Mutating a minibinder against phosphoribosylaminoimidazolesuccinocarboxamide synthase

The starting design is an 80-residue minibinder that lays two helices against a helix of its target and pairs one strand with a target strand. The target is phosphoribosylaminoimidazolesuccinocarboxamide synthase from Gammaproteobacteria, possibly just one domain of it. All structures and binding outcomes here are computer predictions, not measurements.

Target sequence: TEVLVKKLKTIPVECVVRNYAAGSLCRRLGVEEGKELTPPTFELFFKDDALGDPMVNESQAIALGWATAEQLAKMKELTYQVNDVLKALFEAGNMLLVDF

Starting binder: QITKKELRKIRKKEIKKNGLDEDDPDLNYFLEKVIDAIIEIQKKIGDSSKRILVSIISDDFFDPSSEKGKLKFKFLLKNN

The binder's helices bring L7, I10, F30, L31, V34, I38 and I41 against a nonpolar surface formed by target V85, L86, A88, L89, F90 and M95. In the binder's first strand, I52, V54 and I56 make backbone hydrogen bonds with target L96, V98 and D99. Each candidate carries one binder mutation and is compared with the parent, the best design up to that point.

Binder I52 pairs its backbone with target L96. What does I52->Y do at this strand position? The mutation is predicted to be harmless but brings no gain, so the parent stays. Tyrosine keeps the hydrogen bond, while binder R51 gains contact with target N94 and binder I56 loses target L86. A bond made by the main chain probably leaves some freedom in the choice of side chain.

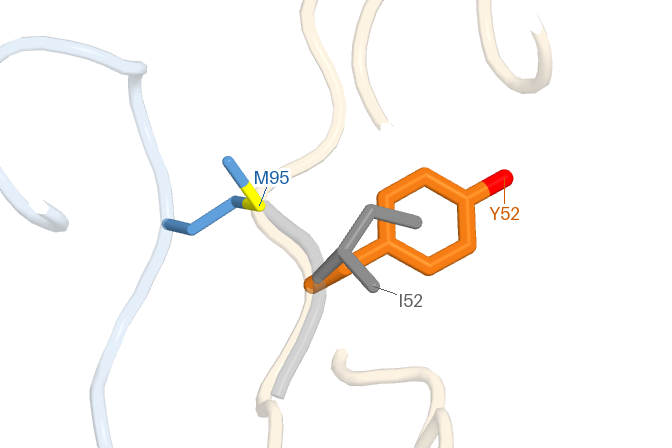
I52->Y near target M95, with the old side chain in gray, the new one in orange and the target residue in blue. In every panel, a dashed line is a polar contact in that particular model; the text goes by what most predictions agree on, which may be fewer bonds.

Binder I45 lies in a loop with no lasting hold on the target. Does I45->R matter? It is predicted to improve binding and is carried forward. Arginine makes no consistent contact either, but binder F61 now meets target T10, and binder F62 meets target I11 and M75. The benefit seems indirect, perhaps because a charged side chain suits this loop and alters how the binder settles.

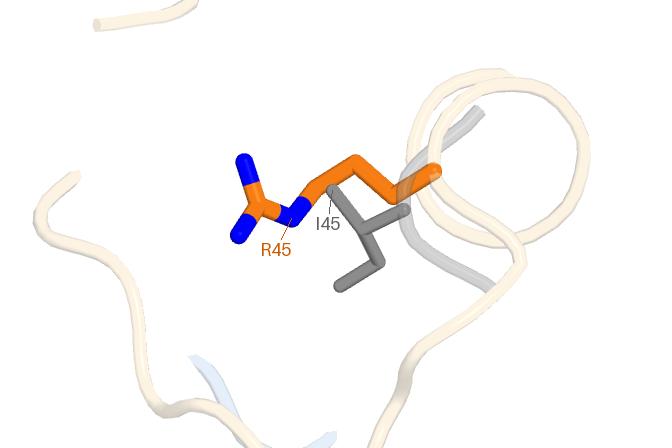
I45->R, with no target residue close enough to draw.

In the second helix, binder Q42 grazes target M95. How does Q42->E fare? The modelled interface deteriorates, and the mutation is dropped. Glutamate rests more fully against M95, but binder L31 loses target L86 and binder F61 loses target T10. Placing a charge beside nonpolar methionine may cost more than the closer contact returns.

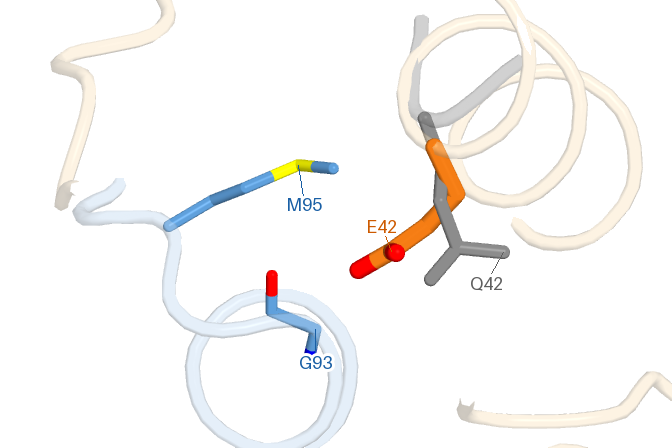
Q42->E beside target G93 and M95.

Binder F73, in the second strand, has no regular partner on the target. What follows from F73->I? This is expected to hurt, so phenylalanine stays. Isoleucine finds no partner either, and the binder shifts, separating its L31, F61 and F62 from target L86, T10 and I11, respectively. The aromatic ring may support the fold that positions these residues.

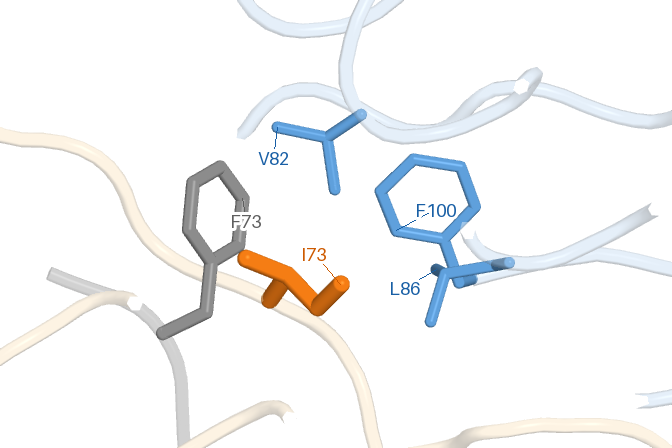
F73->I with target V82, L86 and F100, the old binder superimposed on the new pose.

Binder P64 sits in a loop against target I11. What happens with P64->Q? Predicted binding is about the same, and the parent is retained. Glutamine gives up I11 and only brushes target Q71, which suggests that neither the proline's rigidity nor its contact is essential.

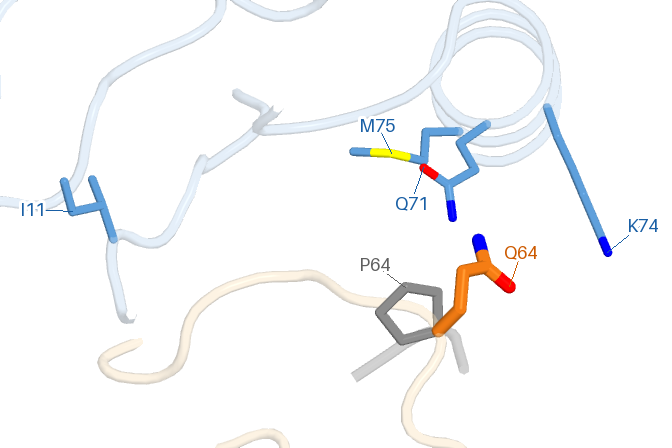
P64->Q with target I11, Q71, K74 and M75.

Near the start of the chain, binder I2 rests on target A92. What does shortening it through I2->A do? The modelled interface holds roughly level, and the mutation is not adopted. Alanine still reaches A92, while binder F61 picks up target K47 and binder L31 loses target L86. A methyl group appears to be enough for this peripheral contact.

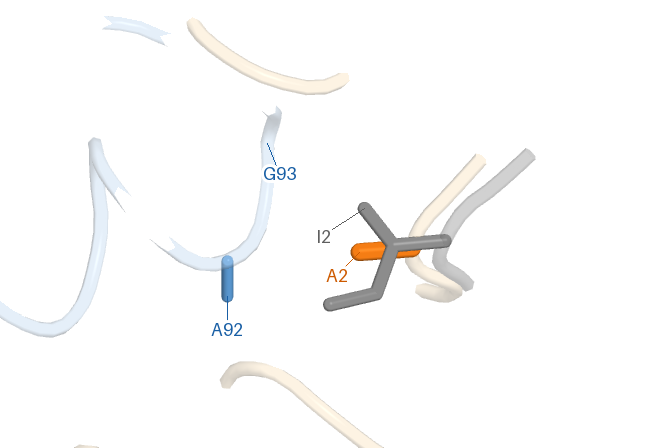
I2->A beside target A92 and G93.

Binder E14, in the first helix, lies against target V85 and A88. How does the charge reversal E14->K play out? There is no clear predicted gain or loss, so the parent stands. Lysine keeps both contacts and forms a salt bridge with target D84, to which binder N18 now hydrogen bonds as well. However, binder F61 and F62 lose target T10 and I11, possibly cancelling the benefit. Exposed salt bridges also tend to add little, because water already stabilizes both charges.

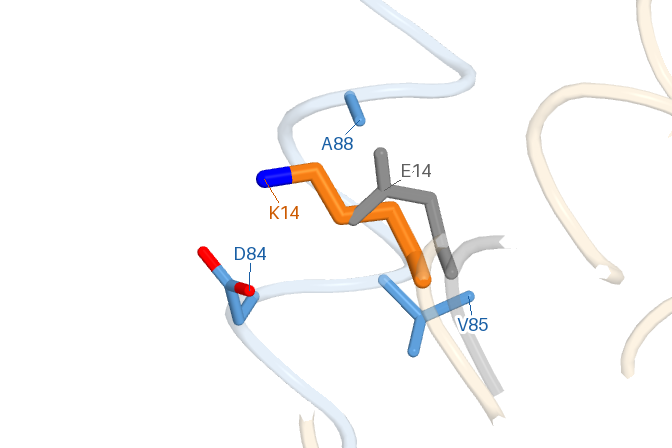
E14->K with target D84, V85 and A88.

Binder E67 is a loop residue without a persistent target contact. What comes of E67->P? The modelled interface improves, and this candidate becomes the parent, with R45 retained. Proline does not engage the target either, so direct contact cannot explain the result. Its ring restricts the backbone and may steady the loop in a useful shape.

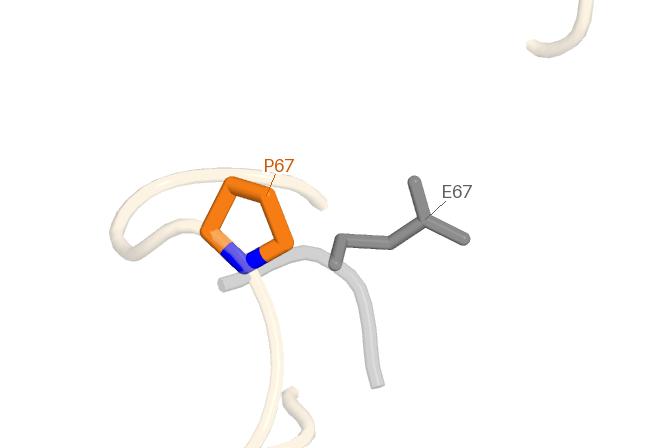
E67->P, with no target residue within drawing range.

In the second strand, binder K74 makes no sustained contact with the target. Does K74->R, which preserves the charge, make a difference? It is predicted to impair binding and is set aside. Arginine forms a salt bridge with target D99, but binder F62 loses target M75 and binder L71 loses target L78. The nonpolar packing is plausibly worth more than the new charge pair.

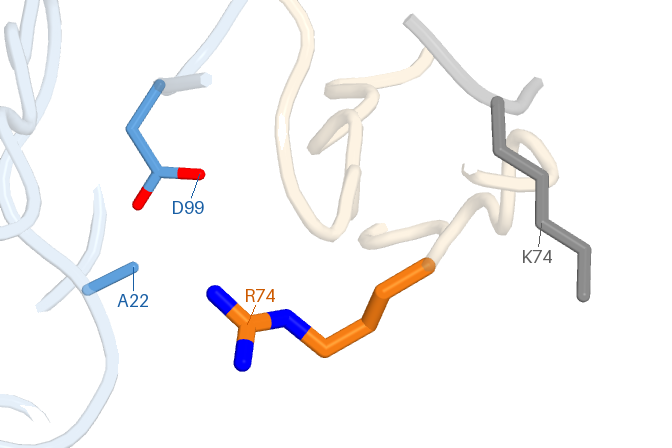
K74->R with target A22 and D99, the old binder overlaid on the new pose.

Binder D63 lightly touches target K9 from a loop. What is the effect of D63->L? The result is a predicted loss, and aspartate stays. The binder shifts as leucine settles on target M75 and binder L76 reaches target V98, while binder F62 and L71 come away from target M75 and L78. The added leucine may compete with F62 for the same surface.

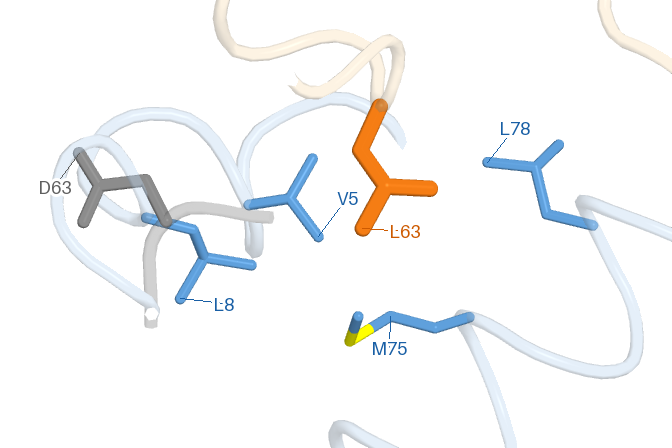
D63->L with target V5, L8, M75 and L78, the old binder aligned to the new pose.

Binder K50, also in a loop, just reaches target N94. How does K50->F compare with the parent? It is predicted to be harmful and is not kept. Phenylalanine finds no stable contact, and neighboring binder R51 loses its hydrogen bond to target N94. An aromatic ring with nothing on the target to cover may disturb this polar loop.

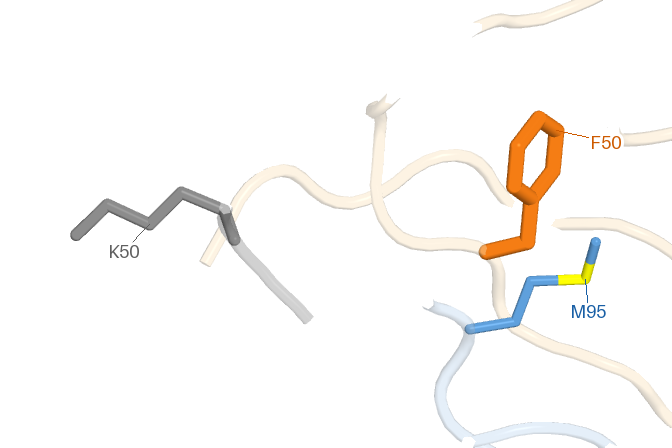
K50->F near target M95, the old binder superimposed on the new pose.

From the first helix, binder L7 presses against target L89. What does L7->A change? The mutation is expected to hurt, so leucine remains. Alanine hardly reaches L89, and no other contacts change. The likely cause is the lost hydrophobic packing between the two leucines.

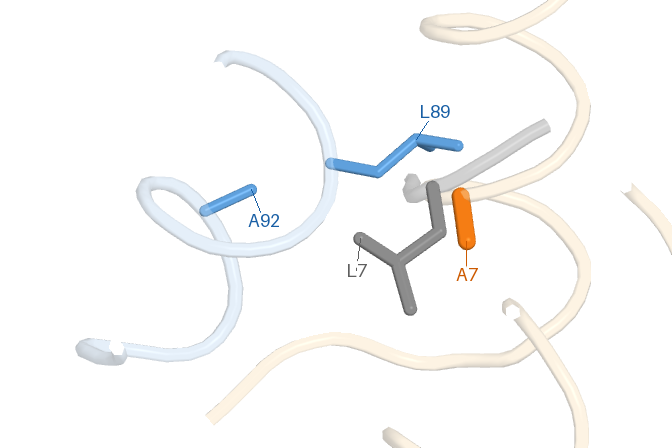
L7->A with target L89 and A92.

Binder S55, in the paired strand, hydrogen bonds to target D99. What does the extra methyl group of S55->T bring? The modelled interface deteriorates, and the parent is unchanged. Threonine keeps the bond and adds packing against D99, but binder R51 loses both its bond and its packing with target N94, and binder L71 loses target L78. A branched side chain may fit here only at the expense of contacts elsewhere.

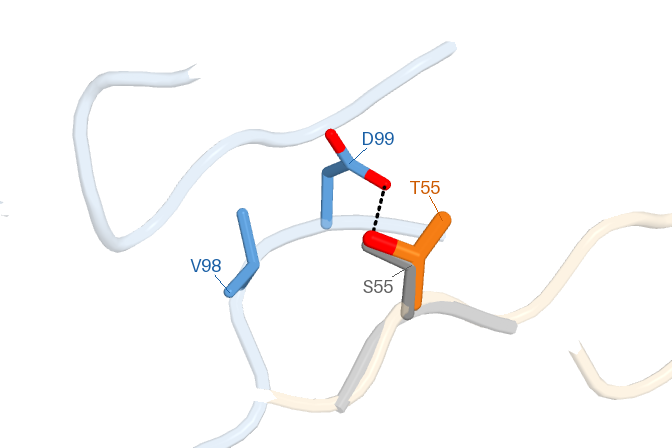
S55->T beside target V98 and D99.

Binder F62 extends from a loop to target I11, Q71 and M75. Where does F62->S leave the design? The predicted loss is large, and the candidate is discarded. Serine holds none of those contacts, and binder L71 loses target L78. Binder F61 and L76 gain target V82 and V98, evidently without compensating. A small polar group probably cannot replace a ring that spans separate parts of the target.

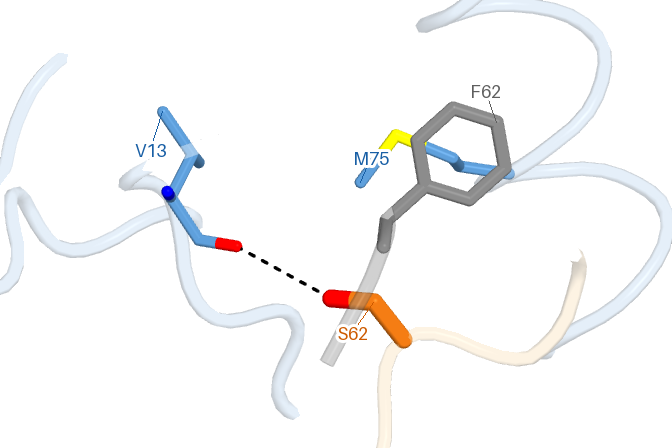
F62->S with target V13 and M75, the old binder overlaid on the new pose.

The parent still has I2 against target A92. How does its isomer do in I2->L? Leucine is predicted to impair binding and is rejected. It still touches A92, so the contacts do not explain the result. Since alanine was tolerated in an earlier parent, leucine's particular shape is a likelier cause than any need for bulk.

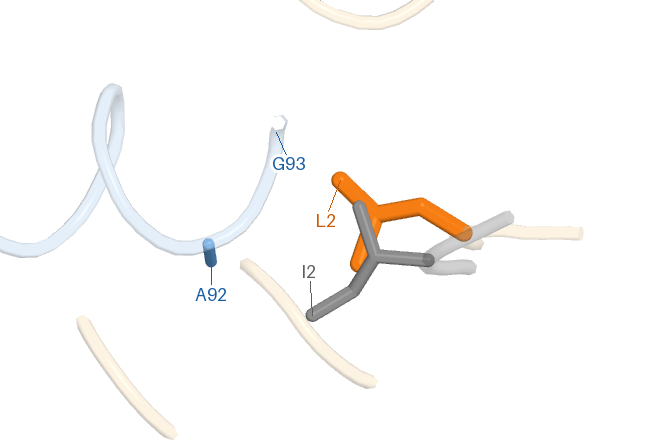
I2->L beside target A92 and G93.

Binder S55 retains its hydrogen bond to target D99 in the parent. What happens with S55->P? The modelled interface deteriorates sharply, and serine stays. Proline lies against target V98 and loses the bond to D99. The binder shifts, its F75 gaining target V82 while its I56, F62 and L71 lose target L86, M75 and L78, respectively. Proline lacks a backbone NH and likely distorts the strand. Together with threonine, it suggests that this site has little tolerance for a change of shape.

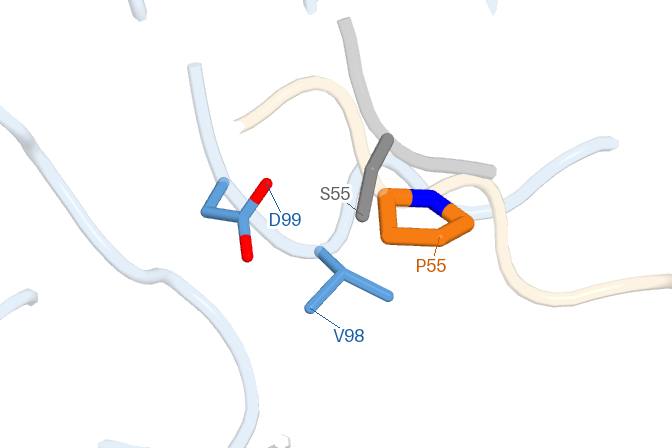
S55->P beside target V98 and D99.

In the second helix, binder L31 nestles against target V85 and L86. What does the larger side chain of L31->F do? It is predicted to be harmful, so leucine is retained. Phenylalanine keeps both partners and adds target V82, and binder I15 now reaches target V85. These gains do not account for the outcome, though the ring may crowd an already well-filled space.

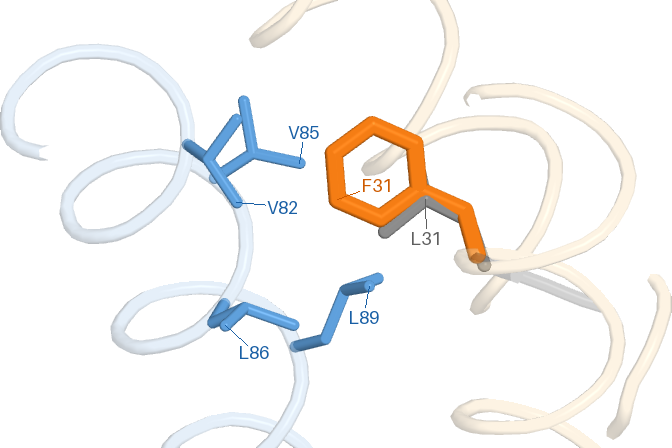
L31->F among target V82, V85, L86 and L89.

Binder Q42 still skims target M95. What results from Q42->S? This is a predicted loss and is not carried forward. Serine makes only glancing contact with target G93 and M95. Elsewhere, binder N18 and F62 gain packing with target Q81 and L78, and binder R45 bonds to the backbone of target N94, so the contacts offer no clear cause. As glutamate was also unfavorable, the position may prefer glutamine's combination of length and neutrality.

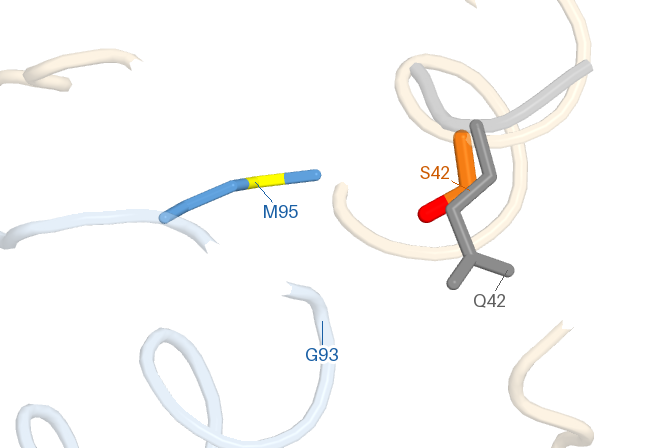
Q42->S beside target G93 and M95.

The best design overall is I45->R/E67->P, which is predicted to bind far better than the starting design.

Final binder: QITKKELRKIRKKEIKKNGLDEDDPDLNYFLEKVIDAIIEIQKKRGDSSKRILVSIISDDFFDPSSPKGKLKFKFLLKNN

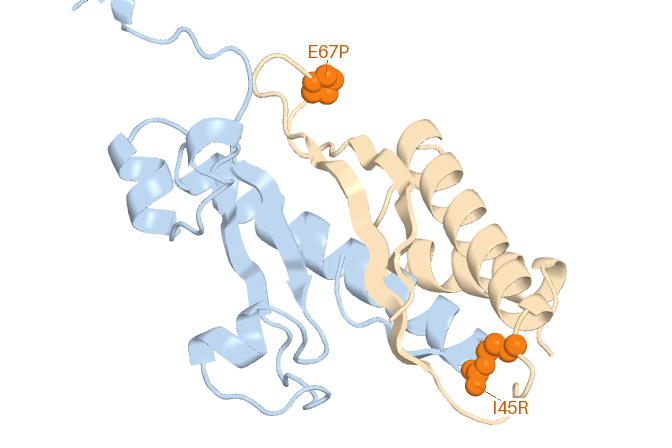
The final complex, with the target in pale blue, the binder in pale orange and the side chains from I45->R/E67->P as orange spheres.

Against this target, the predictions favor a hydrophobic helical face beside a paired strand. Binder L7, I10, F30, L31, V34, I35, I38 and I41 cover the surface around target V85, L86, L89, F90 and M95. Leucine is preferred to the smaller alanine at binder position 7 and to the larger phenylalanine at 31. Binder positions 52, 54 and 56 supply backbone bonds to target L96, V98 and D99. Position 52 accepts tyrosine, whereas 55 favors a small, hydrogen-bonding serine over threonine and especially over proline.

The predictions also favor a large nonpolar side chain at binder position 62, where phenylalanine spans target I11, Q71 and M75, and they favor keeping binder Q42, K50, D63, F73 and K74. Changes to avoid include leucine at binder position 2 and those that pull binder F62 off target M75, binder L71 off target L78 or binder R51 off target N94. An added salt bridge or contact does not by itself bring a predicted gain. The improvements come instead from arginine at binder position 45 and proline at 67, loop residues that probably help by supporting the rest of the interface.